Substitutions in an antibody Fv against Sigma-70 region 2

The target was Sigma-70 region 2 from Eubacteriales: MEDILSVPQTYTEYELEEITPIINKWLLTLSKKEQALFILRYWQGESVKSIAKQWNTSSNKLSGKLFRLRNNLKQALEKEGIFL

The starting Fv, numbered sequentially along each chain, was: VH: EVKLHQSGAELVNPGASVKISCKAPGYSFLLYEIEWVKQRPGHGLEWIGEIILLFNAINYNEKFKDKATFTADTSSNTAYMQLSSLTSDDSAVYYCAKDEFAYWGQGTTVTVSS VL: DIELTQSPSSMYASLGERVTITCKASQDVDNLLNWFQQKPGKSPKTLIYHADNLLDGVPSRFSGSGSGQDYSLIISSLEFEDMGIYYCLQTDDFPVTFGGGTKLELK

Computed backbone of the complex, before any changes:
Amino acid sequence: MEDILSVPQTYTEYELEEITPIINKWLLTLSKKEQALFILRYWQGESVKSIAKQWNTSSNKLSGKLFRLRNNLKQALEKEGIFL
Amino acid sequence: EVKLHQSGAELVNPGASVKISCKAPGYSFLLYEIEWVKQRPGHGLEWIGEIILLFNAINYNEKFKDKATFTADTSSNTAYMQLSSLTSDDSAVYYCAKDEFAYWGQGTTVTVSS
Amino acid sequence: DIELTQSPSSMYASLGERVTITCKASQDVDNLLNWFQQKPGKSPKTLIYHADNLLDGVPSRFSGSGSGQDYSLIISSLEFEDMGIYYCLQTDDFPVTFGGGTKLELK
């Protein structure tokens, strides 16, 4: 069964078991556009400029949204007791 | 204040490898880009790439993808960059930076002996 | 790759003088441009983030301006500790690229 994102392979087996469900659950709380933004930037390695062109929006706006999404994920991890 | 601490200077032989560490406190290391930069006199600054540990999100500058390898140890909040097949062109000061280059490490000098 | 061209490459200025250093990008970078200072033998110290945001602990005499392809770092009144090399960098497109630097020396 395929999740939207895989947990990075640099984590230990126990960390993968704890973190994967939380990240996948967190992704499902995002809008489809927010999910796409995160995946394009971090999974597919697209630049902010490239995504902004595709979406007819500004790079600065997308950069700000990425920053807020990462902070939101940090909070989701902390709520589940993960303090990395 | 966030402080990035890099490993010490390296004197290494041609053809060898070297592994540079960059240590940052807390969650900021895992959730933000850790950037790697090369600085040589006469060549300015060059971006090597970035990593976000939590996602294993790695972007290499195409120029360095066969030279540099990024890894990390989440238990110690340490990012690593390994440089392989060292030549004199790899002699430089290497920096890590975090949070879109807001904070920089002190630099690690690598000298490849002749 | 986005090229960043700094002007001037070096300059002399007097204490108290207003200093302007420019950075021109080969493409629009939509304010995703930072400024940092590097003193001899020291690590870089970032001054301005995203064109015009001053980092905490950076003196208020530093400011940034610009948009699109044209950006400036301004020192309203030069002080002795401001000598060093100033660089711009852009994070809009990969690879991240840097300006060639502007060496600022006391007249």

All structures and outcomes here were computed, and none was measured in an experiment.

1. We began with heavy-chain glutamate 50 to alanine and light-chain phenylalanine 94 to tyrosine. Glu50 formed a salt bridge with target Arg41, and Phe94 rested against target Glu46 and Ser47. The resulting candidate was predicted to bind far more loosely than the starting design, which remained the incumbent. No reliable pose emerged. Removing a charge partner of Arg41 was a plausible cause, though neither substitution was tested alone.

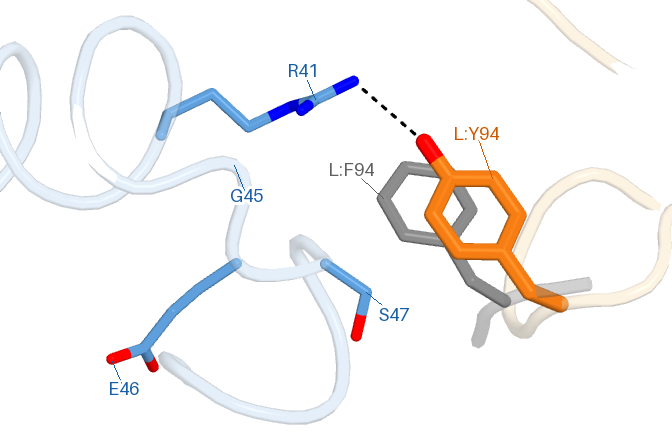
Light-chain phenylalanine 94 to tyrosine, with the old side chain gray, the new one orange, and target Arg41, Glu46 and Ser47 blue. The close-ups each come from a single predicted structure, whose polar contacts are dashed; the text goes by what most predictions agree on, which may be fewer bonds.

2. At the same contacts came heavy-chain glutamate 50 to isoleucine and light-chain phenylalanine 94 to lysine. Applied to the incumbent, they yielded a much looser predicted binder. Its placement was uncertain. Losing an acid while adding a positive charge probably suited the neighborhood of target Arg41 poorly.

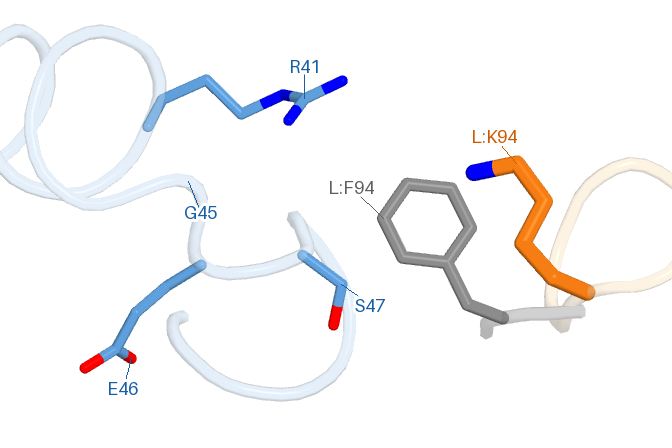
Light-chain phenylalanine 94 to lysine, with target Arg41, Glu46 and Ser47.

3. Next were heavy-chain glutamate 33 to aspartate and leucine 54 to methionine, with light-chain aspartate 28 to glutamate. Glu33 formed salt bridges with target Arg41 and Arg70, Leu54 touched target Tyr11 and Ile19, and Asp28's backbone hydrogen-bonded to target Lys49. Introducing these left predicted binding about level, and the incumbent stayed. The shorter Asp33 lost the bridges, Met54 met target Ile23 and Leu73, and Glu28 kept the backbone bond. New hydrophobic packing may have offset the loss.

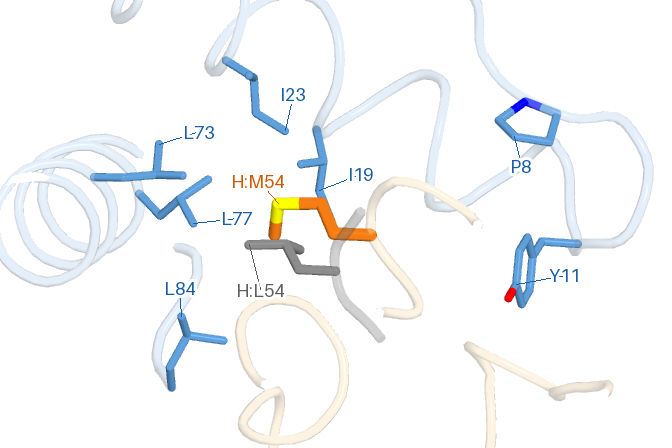
Heavy-chain leucine 54 to methionine, with target Tyr11, Ile19, Ile23 and Leu73.

4. This candidate paired heavy-chain asparagine 56 to leucine with light-chain aspartate 92 to asparagine. Asn56 grazed target Pro8 through Thr10, while Asp92 held target Lys49 by a salt bridge and backbone bond and hydrogen-bonded to target Ser59. The computed verdict was a large setback. No dependable pose was found. Asparagine resembles aspartate in shape, so the missing charge beside Lys49 was a reasonable suspect.

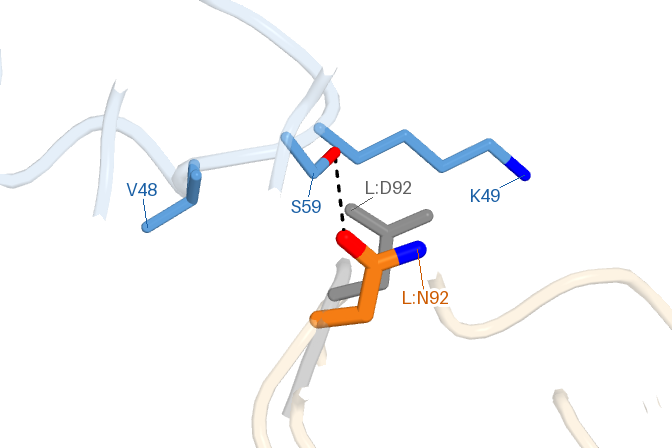
Light-chain aspartate 92 to asparagine, with target Val48, Lys49 and Ser59.

5. The heavy chain then took leucine 30 to isoleucine, leucine 53 to isoleucine and alanine 102 to asparagine. Leu30 lay against target Leu84, Leu53 brushed target Thr10 and Tyr11, and Ala102 had no lasting contact. In silico, affinity hardly moved, and the incumbent stayed. Ile30 only skimmed target Leu16, the other new residues made no stable contact, and heavy-chain Glu33 gained packing against target Tyr42. Small gains and losses perhaps cancelled.

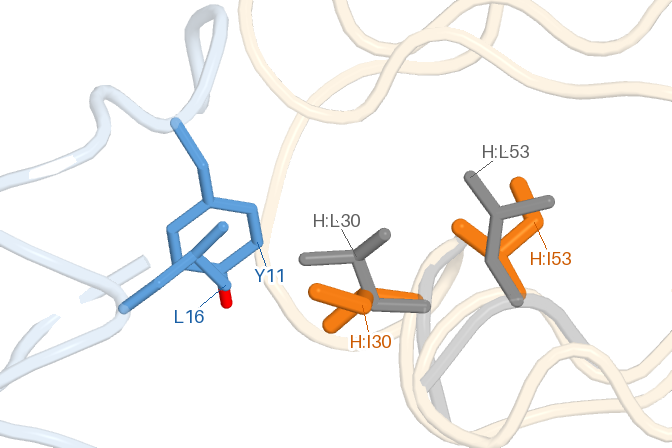
Heavy-chain leucines 30 and 53 to isoleucine, with the old binder laid onto the new pose near target Tyr11 and Leu16.

6. Heavy-chain leucine 54 to isoleucine came with light-chain asparagine 31 to threonine and aspartate 92 to tyrosine. Leu54 touched target Tyr11 and Ile19, Asn31 grazed target Asn60, and Asp92 engaged target Lys49 and Ser59. The resulting binder was modelled as far looser than the incumbent. It could not be placed reliably, and again the lost acid beside Lys49 was a likely contributor.

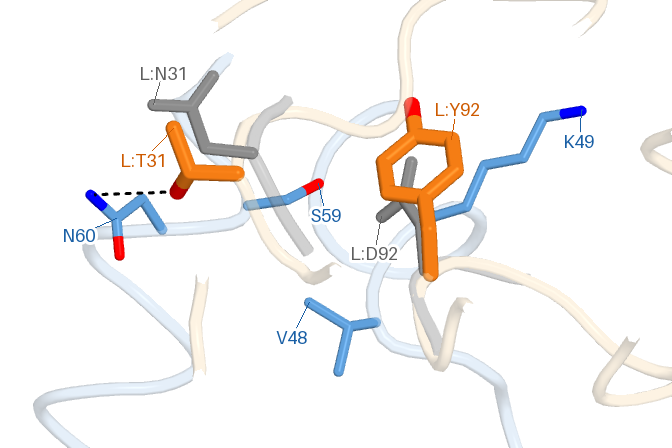
Light-chain aspartate 92 to tyrosine and asparagine 31 to threonine, with target Lys49, Ser59 and Asn60.

7. Heavy-chain leucine 54 to isoleucine returned with light-chain asparagine 31 to glycine and phenylalanine 94 to isoleucine. On the target, the old residues met Tyr11 and Ile19, Asn60 faintly, and Glu46 and Ser47, respectively. Together the substitutions yielded a looser predicted binder. Ile54 contacted target Ile19 and Ile23 without the backbone bond to Tyr11, Gly31 held nothing, and Ile94 kept only Ser47. The cost could not be assigned to any one loss.

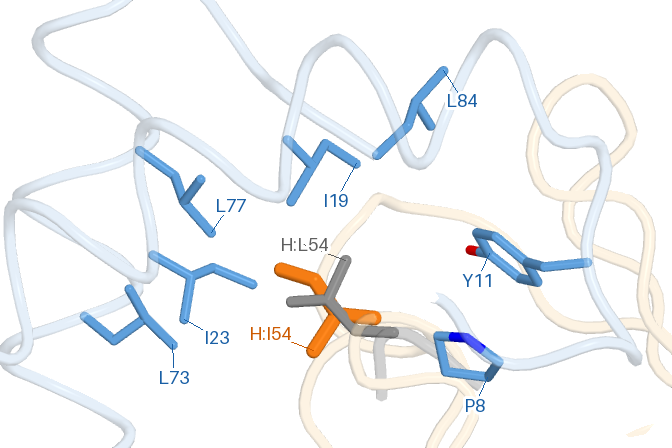
Heavy-chain leucine 54 to isoleucine, with target Tyr11, Ile19 and Ile23.

8. Heavy-chain leucine 53 to isoleucine was tried alone, where leucine had brushed target Thr10 and Tyr11. Introducing it raised predicted binding, and this candidate became the incumbent. Ile53 had no lasting target contact, but heavy-chain Glu33 gained a hydrogen bond to target Tyr42. The benefit was presumably indirect, perhaps because a side chain branched nearer the backbone adjusted the loop.

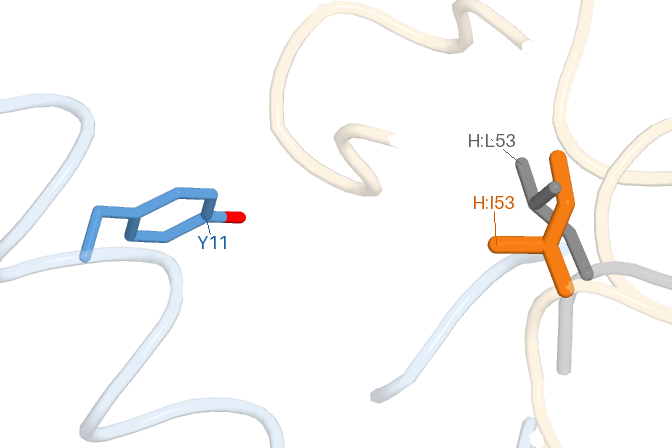
Heavy-chain leucine 53 to isoleucine, with target Tyr11.

9. Next came heavy-chain isoleucine 58 to lysine and alanine 102 to asparagine, with light-chain phenylalanine 94 to leucine. Only Phe94 had steady target contacts, at Glu46 and Ser47. In sum, the prediction was a setback. Leu94 retained just Ser47, and the heavy-chain positions stayed unengaged, so the contacts offered little explanation beyond reduced packing.

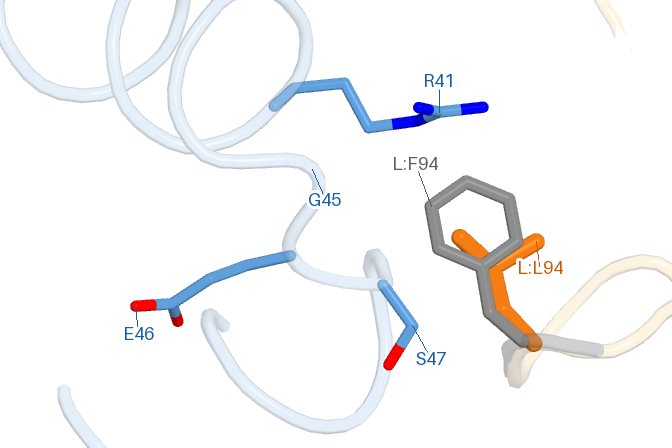
Light-chain phenylalanine 94 to leucine, with target Glu46 and Ser47.

10. This candidate carried heavy-chain leucine 30 to isoleucine, alanine 57 to valine and isoleucine 58 to lysine. Leu30 touched target Leu84, Ala57 touched target Tyr42, and Ile58 had no stable partner. By calculation, the set lowered affinity. Ile30 kept Leu84, Lys58 stayed free, and Val57 moved to target Trp43. Heavy-chain Glu33 lost its bond to Tyr42 and light-chain Phe94 left target Glu46, suggesting a disturbed fit nearby.

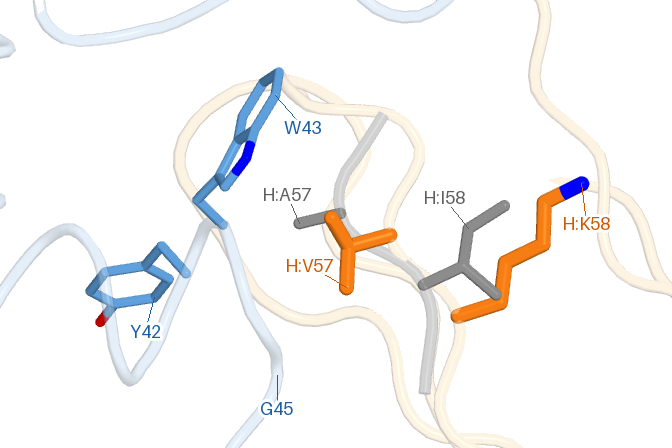
Heavy-chain alanine 57 to valine and isoleucine 58 to lysine, with target Tyr42, Trp43 and Gly45.

11. Heavy-chain serine 28 to asparagine and isoleucine 52 to histidine accompanied light-chain aspartate 30 to leucine. Ser28 shared a backbone hydrogen bond with target Leu84, Ile52 leaned on target Tyr42, and Asp30 bonded to the backbone of target Ser59 and Asn60. The outcome was a binder predicted to be far looser. No trustworthy pose resulted. Leucine cannot make side-chain hydrogen bonds, and histidine brought polarity to a packing site, so either could have hurt.

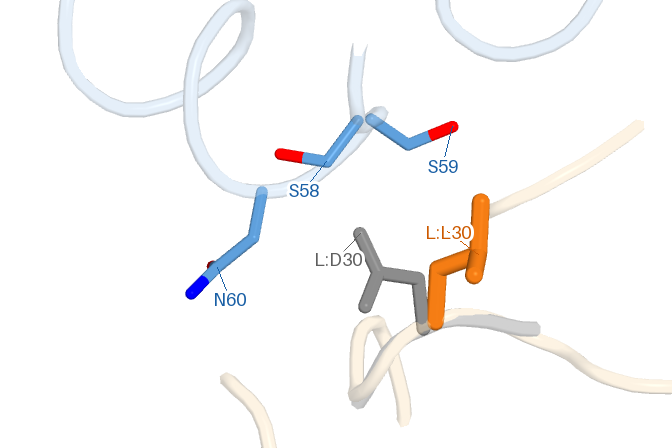
Light-chain aspartate 30 to leucine, with target Ser58, Ser59 and Asn60.

12. Light-chain aspartate 30 to glutamate stood alone, lengthening the residue that bonded to the backbone of target Ser59 and Asn60. Applied to the incumbent, it gave weaker modelled binding. Glu30 lay against target Ser58 and Ser59 without those hydrogen bonds. Since the charge was unchanged, reach and geometry apparently mattered here.

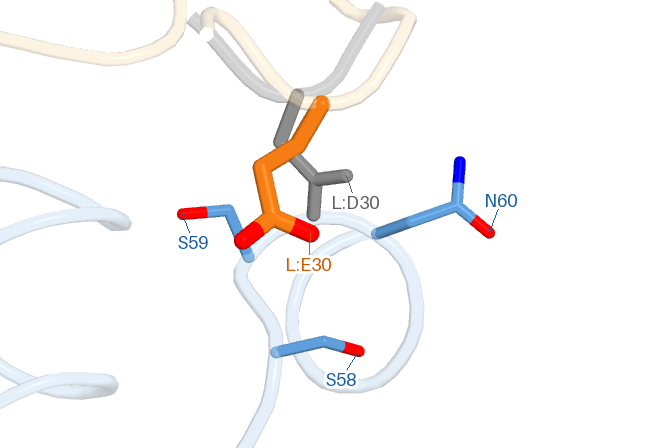
Light-chain aspartate 30 to glutamate, with target Ser58, Ser59 and Asn60.

13. The heavy chain took tyrosine 27 to aspartate, serine 28 to asparagine and tyrosine 32 to leucine. Tyr27 covered target Phe83 and Leu84, Ser28 bonded to Leu84's backbone, and Tyr32 grazed target Arg70 and Asn71. Introducing them lowered predicted binding. Asp27 scarcely reached Leu84, Asn28 touched it without the bond, and Leu32 skimmed Arg70. Heavy-chain Leu54 and Ala57 also lost packing. An acid probably suited the target's hydrophobic tail less well than an aromatic ring.

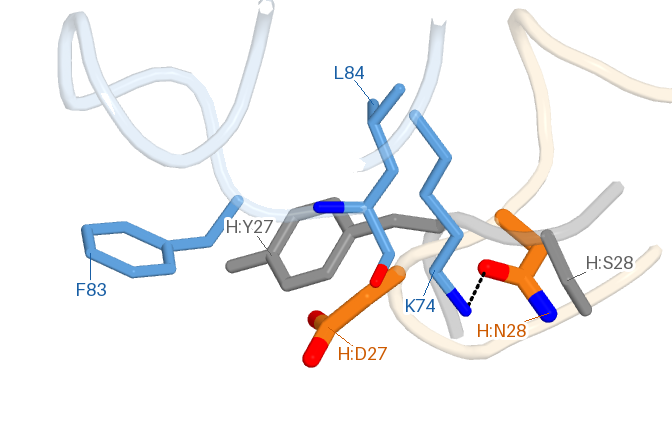
Heavy-chain serine 28 to asparagine and tyrosine 27 to aspartate, with target Lys74, Phe83 and Leu84.

14. Heavy-chain leucine 54 to isoleucine was paired with light-chain asparagine 31 to isoleucine. Leu54 now lay against target Ile19 and Ile23, and Asn31 grazed target Asn60. The computed verdict was an improvement, and both were carried forward. Ile54 kept the same partners, while Ile31 packed against Asn60. Light-chain Asp92 gained a bond to target Lys49's backbone, although heavy-chain Glu33 lost its bond to target Tyr42. A closer light-chain fit may have helped, but neither substitution was isolated.

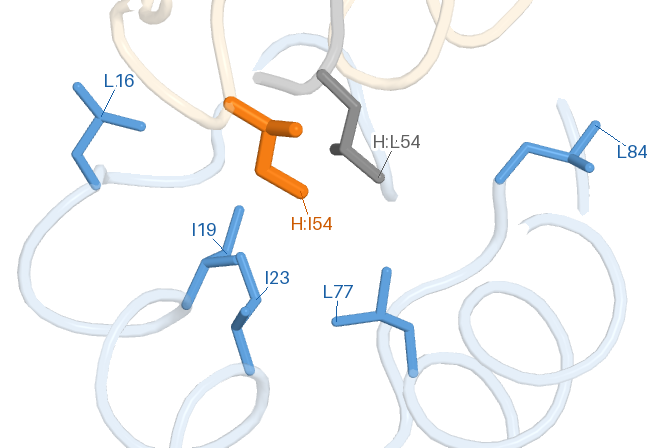
Heavy-chain leucine 54 to isoleucine, with target Leu16, Ile19 and Ile23.

15. Then came heavy-chain serine 28 to phenylalanine, leucine 30 to isoleucine and alanine 57 to proline. Ser28 touched target Leu84, while Leu30 and Ala57 brushed target Ile19 and Tyr42, respectively. In silico, affinity rose, making this the incumbent. In a shifted pose, Phe28 nestled among target Lys74, Leu77, Glu78 and Phe83, Ile30 met target Tyr11 and Leu84, and Pro57 met target Tyr42, Trp43 and Gly45. The backbone of heavy-chain residues 28 to 30 hydrogen-bonded to that of Phe83 and Leu84. Ring burial and backbone pairing plausibly outweighed some packing lost elsewhere.

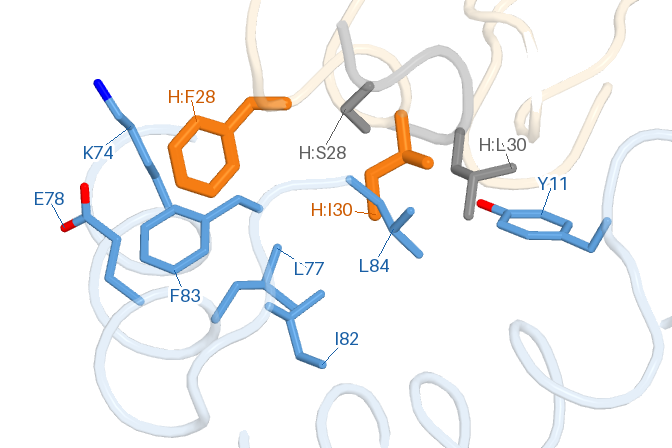
Heavy-chain serine 28 to phenylalanine and leucine 30 to isoleucine, with target Tyr11, Lys74, Leu77, Glu78, Phe83 and Leu84.

16. Heavy-chain isoleucine 30 to phenylalanine and isoleucine 52 to valine joined light-chain phenylalanine 94 to leucine. Ile30 engaged target Tyr11 and Leu84, Ile52 target Arg41 and Tyr42, and Phe94 target Ser47. On evaluation, predicted binding was far looser than the incumbent's. Without a credible pose, crowding at position 30 and reduced packing at 52 remained conjectures.

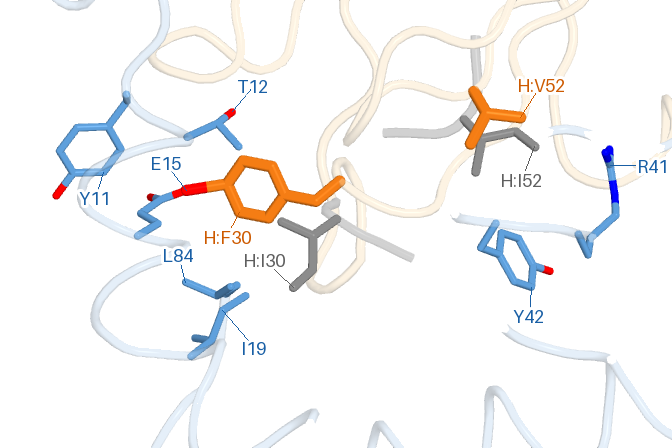
Heavy-chain isoleucine 30 to phenylalanine and isoleucine 52 to valine, with target Tyr11, Arg41, Tyr42 and Leu84.

17. This candidate combined heavy-chain phenylalanine 28 to tryptophan and glutamate 33 to serine with light-chain phenylalanine 94 to glycine. Phe28 sat among target Lys74, Leu77, Glu78 and Phe83, Glu33 paired with target Arg41 and Arg70, and Phe94 touched target Ser47. The substitutions yielded a much looser modelled binder. Trp28 kept its packing partners, but Ser33 and Gly94 lost contact, and some backbone bonds elsewhere disappeared. Since candidate 3 had tolerated losing those salt bridges, removing the charge altogether or emptying position 94 may have mattered more.

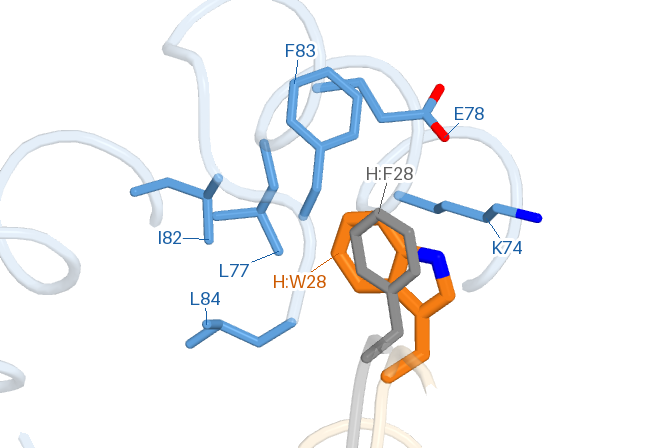
Heavy-chain phenylalanine 28 to tryptophan, with target Lys74, Leu77, Glu78 and Phe83.

18. Heavy-chain isoleucine 58 to lysine and alanine 102 to serine came with light-chain phenylalanine 94 to isoleucine. Only Phe94 had a steady partner, target Ser47. Introducing them raised predicted binding, and all were kept. Ile94 still touched Ser47, and the other two remained unengaged. Light-chain Asp30 traded target Ser59 for a hydrogen bond to Ser58, light-chain Leu32 gained target Asn60, and light-chain Asp28 released target Lys49. These contacts did not clearly explain the gain, and both Lys58 and Ile94 had appeared in predicted setbacks.

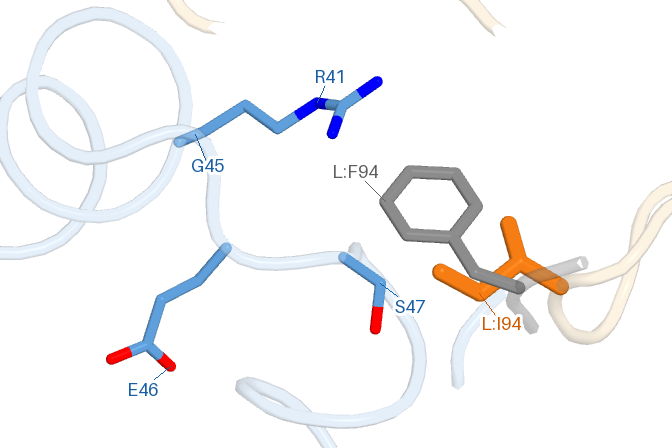
Light-chain phenylalanine 94 to isoleucine, with target Arg41, Glu46 and Ser47.

Candidate 18 was the best overall, with a confidently modelled interface and far better predicted binding than the start. It carried heavy-chain Phe28, Ile30, Ile53, Ile54, Pro57, Lys58 and Ser102, with light-chain Ile31 and Ile94.

Its sequence was: VH: EVKLHQSGAELVNPGASVKISCKAPGYFFILYEIEWVKQRPGHGLEWIGEIIIIFNPKNYNEKFKDKATFTADTSSNTAYMQLSSLTSDDSAVYYCAKDEFSYWGQGTTVTVSS VL: DIELTQSPSSMYASLGERVTITCKASQDVDILLNWFQQKPGKSPKTLIYHADNLLDGVPSRFSGSGSGQDYSLIISSLEFEDMGIYYCLQTDDIPVTFGGGTKLELK

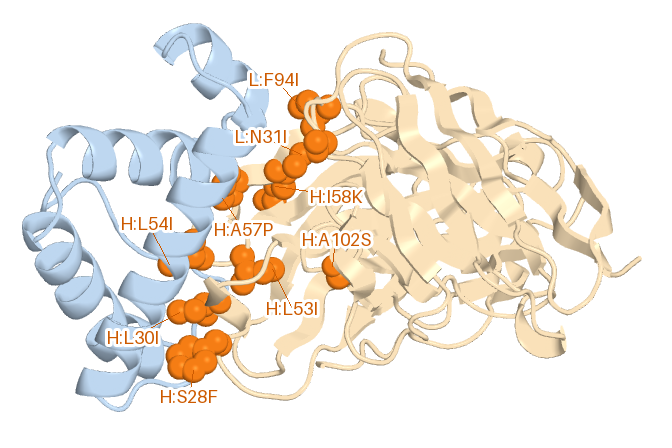
The whole final complex, with the target pale blue, the binder pale orange, and side chains that differ from the start as orange spheres.

So what did this target want? The predictions favored acids facing its basic residues: heavy-chain Glu33 and Glu50 at target Arg41, and light-chain Asp92 at target Lys49. They also favored the short light-chain Asp30 beside target Ser58 to Asn60, where even glutamate did worse. Every candidate that removed one of these charges fared far worse, though always alongside other substitutions.

Around those charges, the predictions favored hydrophobic packing. Aromatic heavy-chain Tyr27 and Phe28, with Ile30, covered the target's tail and adjoining helix, supported by backbone pairing. Heavy-chain Ile52, Ile54, Phe55 and Pro57 gathered around target Tyr42, while light-chain Ile31 and Ile94 rested on target Asn60 and Ser47.

Combinations to avoid included those that put an acid at heavy-chain 27, a ring at heavy-chain 30, histidine or valine at heavy-chain 52, or glycine at light-chain 94. Several substitutions appeared in both predicted gains and losses, so each was best judged together with the changes around it.